# Antibody Fv variants against the KH-like domain of Der

The target was the KH-like domain of the GTPase Der from Porphyromonas gingivalis. The site covered a helical face, a neighboring strand and nearby loops.

Target sequence: TRIPTHKLNEVMLPIIEATPPPATKGKYIKIKYVMQLPTAVPSFAFFANLPQWVKEPYKRFLENQIRAHWDFCGTPINIFIREK

Starting Fv: VH: QVQLQESGPGLVKPSQTLSLTCSFSGFPYPIKFLAFGWIRQPSGKGLEWLAHITRDDKKHYNPSLKSRLTISKDTSKNQVSLKITSVTAADTAVYFCAHIRMTQGALVYWGQGTLVTVSS VL: DIQMTQSTSSLSASVGDRVTITCRASQSIDGDLNWYQQKPGKAVKLLIYYGGFLQSGVPSRFSGSGSGTDYTLTISSLQQEDFATYFCQQGEGLPFTFGQGTKLEIK

Predicted starting complex, target first:
């Protein structure tokens, strides 16, 4: 299933706003937007200012939120955090 | 369904303090998790960001108004407030409150605005 | 401060026209450029955020593009309800600043 970019952001950006990534060394991680990549395995790229500081527990949170809003039937989902 | 509503005095005399309140409804999350700000528009002029308050209660003010501004958030009343001290006729404007998504600096939802006139 | 310039203050067009409104920043803003629609007596409406992302509930005839200092808002087929004033705004740095606005009028 391919999720349109505007729908993905409509759902995910408020979720991230309400539960942002933990600040690291006084730096705030800003996730600007998300899009689904055109891949066989559902893959989502979240574009952020400090991608290396987004740790695995938060990526799992993002995956869980995607699964809560769209049915992937237990299919593996890839979460990528990319710069900008 | 998300609604913001400004409330203000309508008329304020010069040198007095202008107090504004923004009330919220329809947000899917409590306002303690969200950032809000104030914008004004004098008649025939553009929009001017005044201040905002973040989810962790950090406050940011337009330096052009410096220490005249005070923003606060009351999560128990579901309100955000702005005070402007020592007003002059230059503070006559329509005042808007807005929800700010800080990651893009975008003003996502706005109120309809409230006119405040500074006159003797 | 980052200055936002909309070089056209007023623009006349007919229903069905393709309309483009431009906005220039005094320094690069790295995509933190938002577009708004203002009608008298109504809440200002966010149309486009981060240069080109469509806000929820905004018709697909609206689109945004640009990078660095130069940004555009395009309405692909103008509708009666699109006659309004349009503002750009940078969210890159404080103070947040707006363009002067472009009023779109019926020709």
């Amino acid at each position: 299933t391919r999720i349109p970019t505007h729908k993905l952001n409509e759902v995910m950006l408020p979720i991230i706003e309400a539960t942002p990534p933990p600040a690291t060394k006084g730096k705030y991680i800003k996730i600007k937007y998300v899009m689904q990549l055109p891949t066989a395995v559902p893959s989502f790229a979240f574009f952020a200012n400090l991608p290396q500081w987004v740790k695995e527990p938060y990526k799992r949170f993002l995956e869980n939120q995607i699964r809560a809003h769209w049915d992937f039937c237990g299919t593996p989902i890839n979460i990528f955090i990319r710069e900008k | 369904q998300v609604q913001l509503q400004e409330s203000g005095p309508g008329l304020v005399k010069p040198s007095q303090t202008l107090s504004l309140t923004c009330s919220f409804s329809g947000f899917p999350y409590p306002i303690k998790f969200l950032a809000f700000g104030w914008i004004r528009q004098p008649s025939g002029k553009g929009l001017e960001w005044l201040a905002h308050i973040t989810r962790d209660d950090k406050k940011h003010y337009n330096p052009s108004l410096k220490s005249r501004l005070t923003i606060s958030k009351d999560t128990s009343k579901n309100q955000v407030s702005l005070k402007i001290t020592s007003v002059t006729a230059a503070d006559t404007a329509v005042y808007f409150c807005a929800h700010i998504r800080m990651t893009q600096g975008a003003l996502v939802y706005w109120g309809q605005g409230t006119l405040v006139t500074v006159s003797s | 401060d980052i200055q936002m310039t909309q070089s056209t203050s007023s623009l006349s067009a007919s229903v069905g026209d393709r309309v483009t409104i431009t906005c220039r920043a005094s320094q690069s803003i790295d995509g933190d450029l938002n577009w708004y629609q203002q009608k008298p007596g109504k809440a200002v409406k966010l149309l486009i955020y981060y240069g080109g992302f469509l806000q929820s509930g905004v018709p697909s005839r609206f689109s945004g593009s640009g990078s660095g200092t130069d940004y555009t808002l395009t309405i692909s087929s103008l509708q009666q309800e699109d006659f309004a004033t349009y503002f750009c705004q940078q969210g890159e740095g404080l103070p947040f600043t707006f363009g002067q606005g472009t009023k779109l009028e019926i020709k």

Binder residues are labeled HC (heavy chain) or LC (light chain), and unlabeled residues belong to the target. Numbering is sequential along each chain rather than by an antibody scheme. All structures and effects on binding were computed, and none was tested experimentally.

## The helical face and the adjoining strand

The first candidate carried HC Y29F, at a CDR-H1 tyrosine that rested against P14 and A18. The swap seemed to do nothing to predicted binding, so the starting design remained the current lead. Phenylalanine kept those contacts and also reached I15, suggesting that the hydroxyl was dispensable on this nonpolar patch.

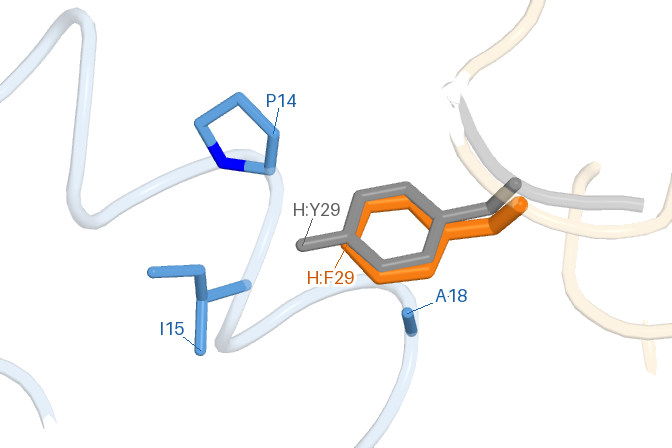
HC Y29F beside P14, I15 and A18, with the old side chain in gray, the new one in orange and target residues in blue. In every panel, a dashed line is a polar contact in that particular model; the text goes by what most predictions agree on, which may be fewer bonds.

HC I100K was paired with LC F53L. The isoleucine had only grazed E17, while the phenylalanine lay against T5 and Y33. In the computational screen, the pair was predicted to weaken binding greatly. The Fv could not be placed reliably, leaving no new contacts to interpret. A charge in place of a hydrophobic residue may have disturbed CDR-H3, but neither swap was tested alone.

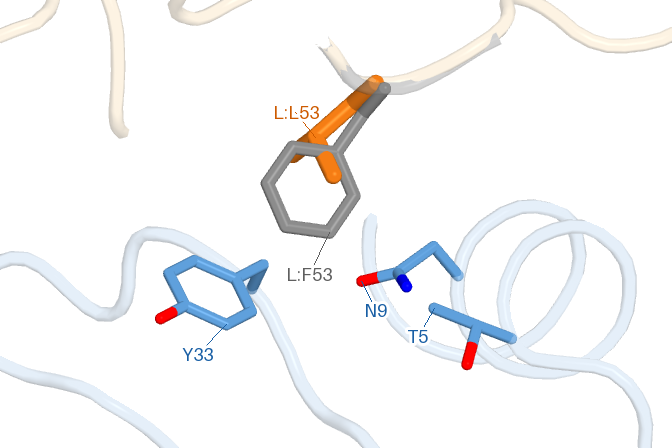
LC F53L, overlaid on the earlier design's pose, with T5, N9 and Y33.

The next candidate combined HC R101F and LC Y50P. The arginine had leaned on L13 and formed a salt bridge with E17, and the tyrosine had covered K32 and Y33. The modeled hold on the target became far looser. No dependable complex emerged. Phenylalanine cannot pair with a carboxylate, and proline removes the aromatic ring while constraining the backbone, so either could have been responsible.

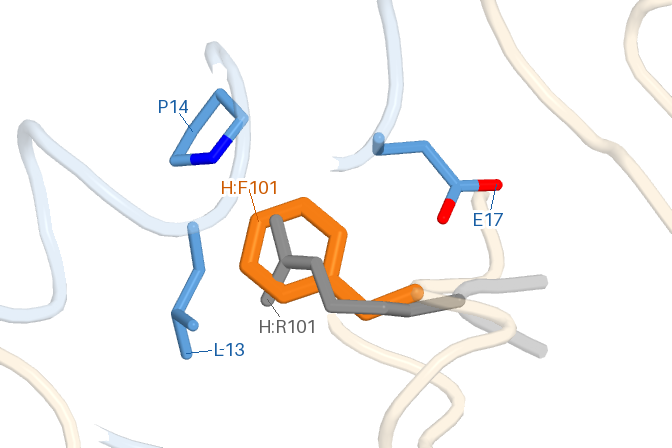
HC R101F with L13, P14 and E17.

HC F33V and LC Y49Q replaced aromatic residues that sat against A18 and L13, respectively. After these swaps, the binder was expected to bind more loosely. Valine still reached A18, but glutamine only brushed L13, and HC T103 lost its backbone hydrogen bond to K32. Poorer hydrophobic cover for L13 was a plausible contributor.

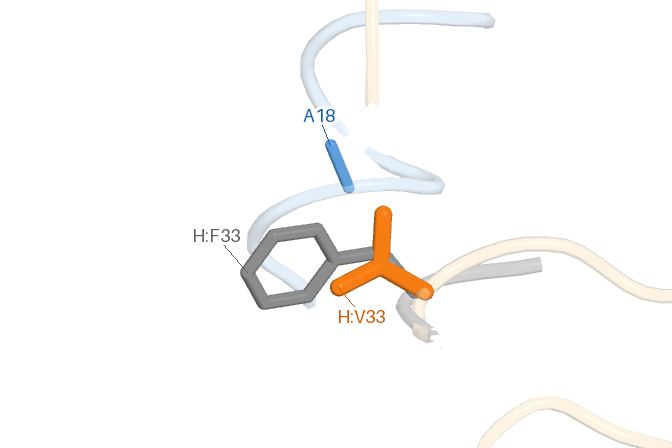
HC F33V beside A18.

## CDR-H3 and its neighbors around E17, K30 and K32

HC K32S and HC G105D changed positions that had made no lasting contact with the target. Together they seemed to help predicted binding, and this candidate became the current lead. The aspartate formed a salt bridge with K30, HC M102 gained a backbone hydrogen bond to that lysine, and HC R101 settled against E17. At K32, a hydrogen bond from LC Y50 appeared, while the HC T103 backbone bond and the LC D32 salt bridge disappeared. Charge pairing with K30 was the most visible explanation, although the serine could have contributed indirectly.

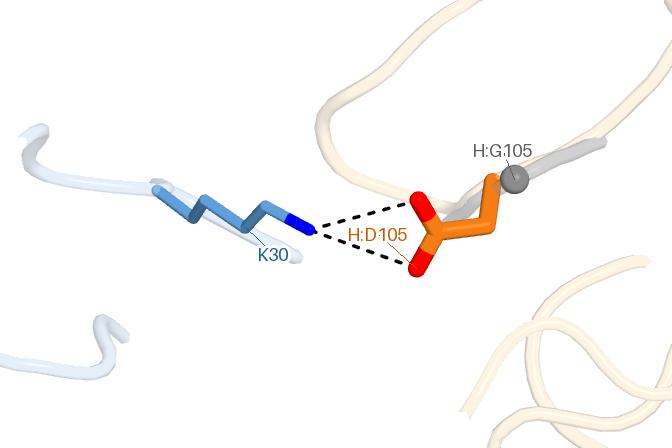
HC G105D beside K30.

HC F33H came with HC H99N. In the current lead, the phenylalanine only skimmed E17 and A18, whereas the histidine hydrogen-bonded to E17. The screen predicted much weaker binding for this pair. The binder's position was uncertain. The shorter asparagine may have failed to reach E17, though its effect could not be separated from the other swap's.

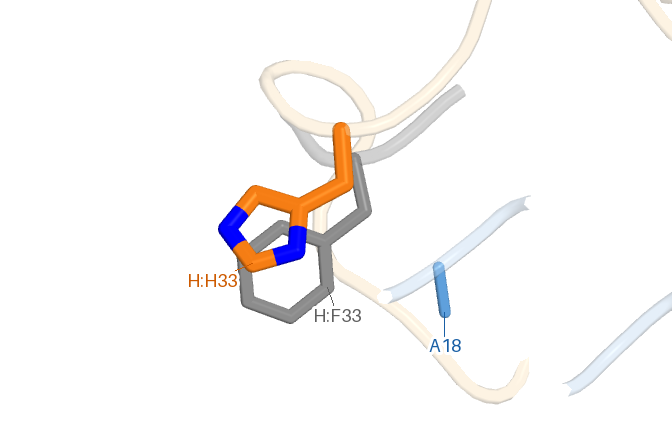
HC F33H beside A18.

Another candidate joined HC D105N to LC D32E. The HC aspartate had been paired with K30, and the LC aspartate had no regular partner. The computed hold was neither clearly tighter nor looser, and the current lead stayed. Asparagine made little contact with K30, while the longer glutamate formed a salt bridge with K32, which lost its hydrogen bond to LC Y50. The gained charge pair may have offset the lost one.

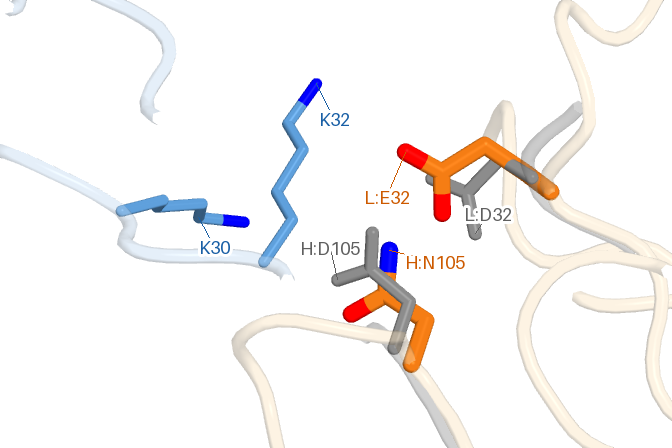
HC D105N and LC D32E with K30 and K32.

HC T103G removed a side chain that had rested on K30 and I31. After this swap, the binder was expected to bind tighter, and the candidate became the current lead. Glycine itself made only light contact with K30, I31 and K32, but HC Q104 now lay against L13 and LC D30 formed a salt bridge with K84. Less bulk or greater backbone freedom probably let the loop seat more comfortably along the strand.

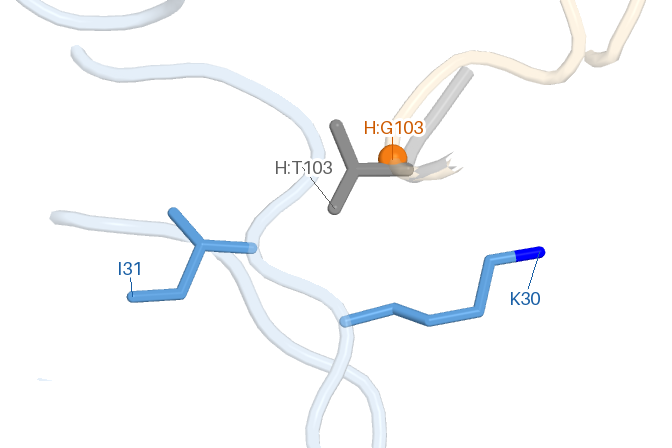
HC T103G with K30 and I31.

## The heavy chain along L13 to P20

HC R55W was combined with LC F53L. The arginine had hydrogen-bonded to the backbone of E17 and A18 and touched P20, while the phenylalanine had spanned T5 and Y33. The swaps seemed to hurt predicted binding badly. Tryptophan lay against P20 and Y28 without the backbone bonds, and leucine retained only Y33. HC T54 gained a hydrogen bond to Y28, and HC R101 lost contact with P14. The added contacts at Y28 apparently could not make up for these losses.

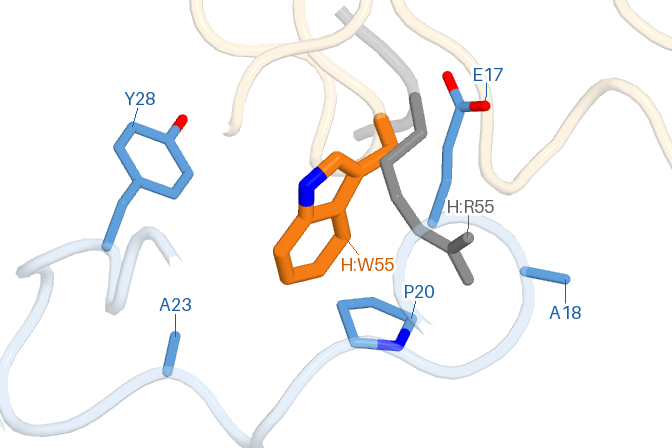
HC R55W with E17, A18, P20, A23 and Y28.

HC L34T and HC R101I both altered the surroundings of E17. The leucine had pressed against it, and the arginine had formed a salt bridge with it while lying along L13 and P14. The screen predicted a large loss of binding. No reliable arrangement of the complex was found. As with HC R101F, removing the positive charge near E17 was a likely factor, but again a second swap was present.

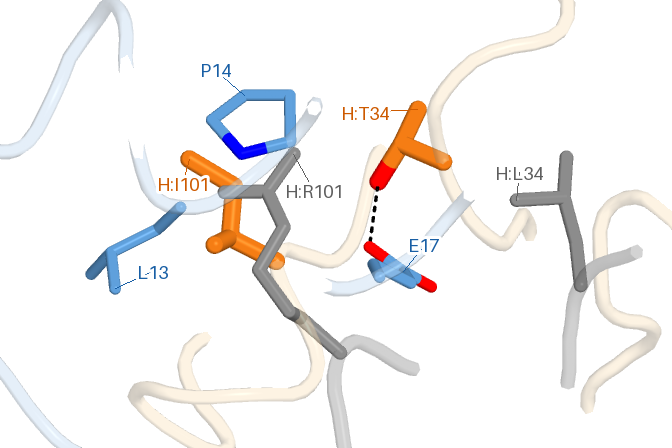
HC R101I and HC L34T with L13, P14 and E17.

HC H99G and HC G103Y replaced the histidine bonded to E17 and the glycine that skirted K30, I31 and K32. The predicted hold on the target was far looser. Modeling gave no trustworthy placement. Glycine could not supply the histidine's side-chain bond, and tyrosine may have crowded a spot where even threonine had fared worse than glycine.

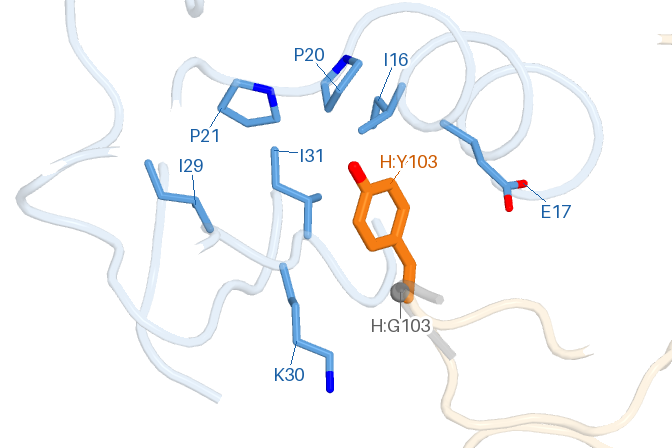
HC G103Y among target residues including E17, P20, K30 and I31.

## CDR-L2 and the strand edge

LC F53W enlarged the ring that rested on T5 and Y33. After the swap, the binder was expected to bind more loosely. Tryptophan kept those contacts and added M35, but HC R55 lost its bond to the E17 backbone and LC D30 lost its salt bridge with K84. Accommodating the larger ring may have shifted the Fv at the expense of distant contacts.

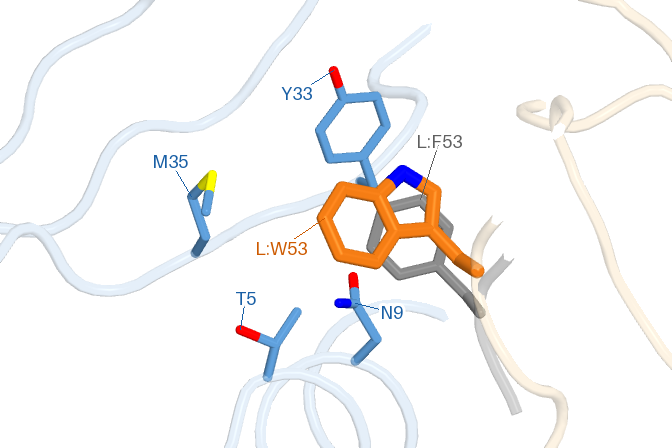
LC F53W with T5, N9, Y33 and M35.

LC G51T was introduced with LC S56P. The glycine had no persistent target contact, while the serine touched E10 and hydrogen-bonded to it. The pair seemed to help predicted binding and was carried into the current lead. Threonine made no regular contact either, and proline lay against E10 without the hydrogen bond. Elsewhere, HC H99 pressed against E17, and K32 gained a backbone hydrogen bond from HC G103 and a salt bridge with LC D32. HC R55 lost its bond to the E17 backbone, HC R101 left P14, and HC Q104 left L13. The local contacts did not explain the gain, though both swaps may have stiffened CDR-L2.

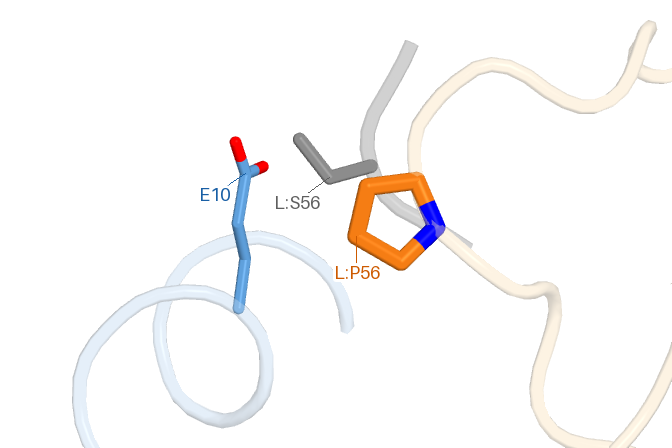
LC S56P beside E10.

LC Y50N and LC P56D changed the tyrosine covering K32 and Y33 and the proline against E10. In the screen, they were predicted to weaken binding. Asparagine still touched Y33 and bonded to the K32 backbone, while aspartate put a negative charge close to E10. HC Q104 regained L13 and LC D30 made a backbone hydrogen bond to K84, but the HC G103 bond to K32 and the LC E92 salt bridge with K84 were lost. Charge repulsion and reduced aromatic cover were both plausible causes.

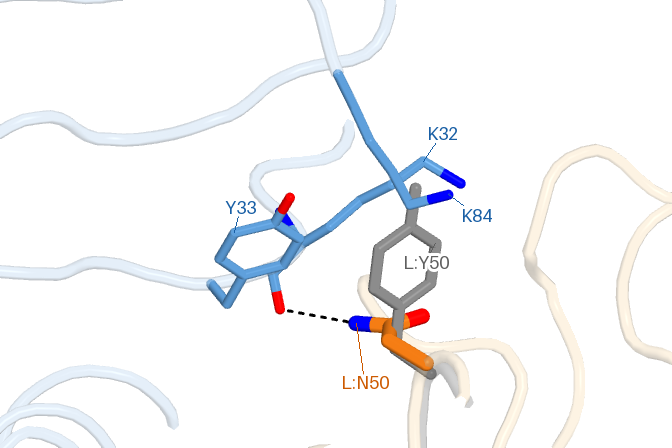
LC Y50N with K32, Y33 and K84.

HC Q104D replaced a glutamine that lay against K32 and hydrogen-bonded to the backbone of I31 and K32. The modeled hold became far looser. The complex could no longer be predicted with confidence. Aspartate is shorter and lacks glutamine's amide donor, so it probably could not satisfy the strand's backbone in the same way.

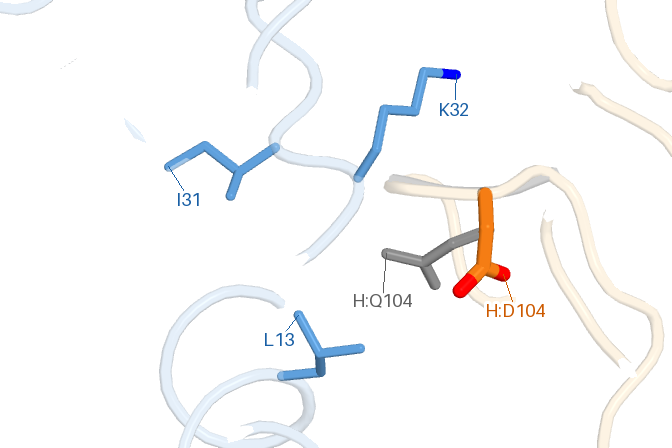
HC Q104D, overlaid on the earlier design's pose, with L13, I31 and K32.

## The interface as a whole

The best design carried HC K32S, HC T103G, HC G105D, LC G51T and LC S56P. It was predicted to bind far better than the starting Fv, and its interface was modeled with confidence.

Final Fv: VH: QVQLQESGPGLVKPSQTLSLTCSFSGFPYPISFLAFGWIRQPSGKGLEWLAHITRDDKKHYNPSLKSRLTISKDTSKNQVSLKITSVTAADTAVYFCAHIRMGQDALVYWGQGTLVTVSS VL: DIQMTQSTSSLSASVGDRVTITCRASQSIDGDLNWYQQKPGKAVKLLIYYTGFLQPGVPSRFSGSGSGTDYTLTISSLQQEDFATYFCQQGEGLPFTFGQGTKLEIK

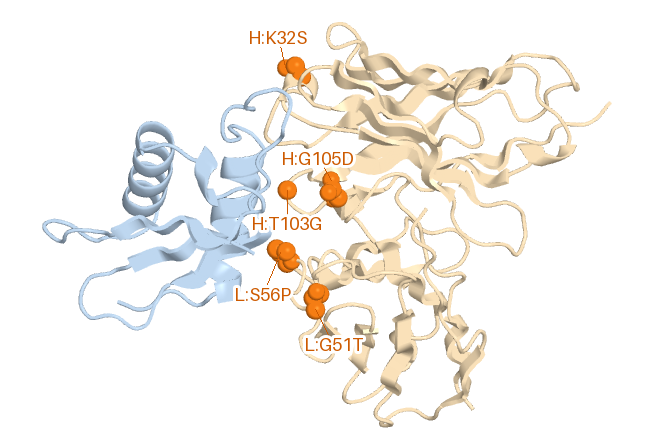
The final complex, with the target in pale blue, the binder in pale orange and side chains that differ from the start as orange spheres.

On the helical side, the predictions favored surrounding E17 with HC L34, hydrogen-bonding HC H99 and long, positive HC R101. They also favored arginine at HC 55 for the A18 backbone and aromatic LC Y49 over L13. These preferences all came from paired swaps.

Along the strand, single swaps supported glycine at HC 103, glutamine at HC 104 and phenylalanine over tryptophan at LC 53. The preferred design also kept LC Y50 over K32 and Y33, placed uncharged LC P56 beside E10, and met the target's lysines with acids: HC D105 at K30, LC D32 at K32, and LC D30, LC D32 and LC E92 at K84.

The predictions disfavored candidates that stripped E17 of its partners, added bulk at HC 103, put lysine at HC 100, removed the LC aromatic rings, or placed an acid against the strand backbone or beside E10.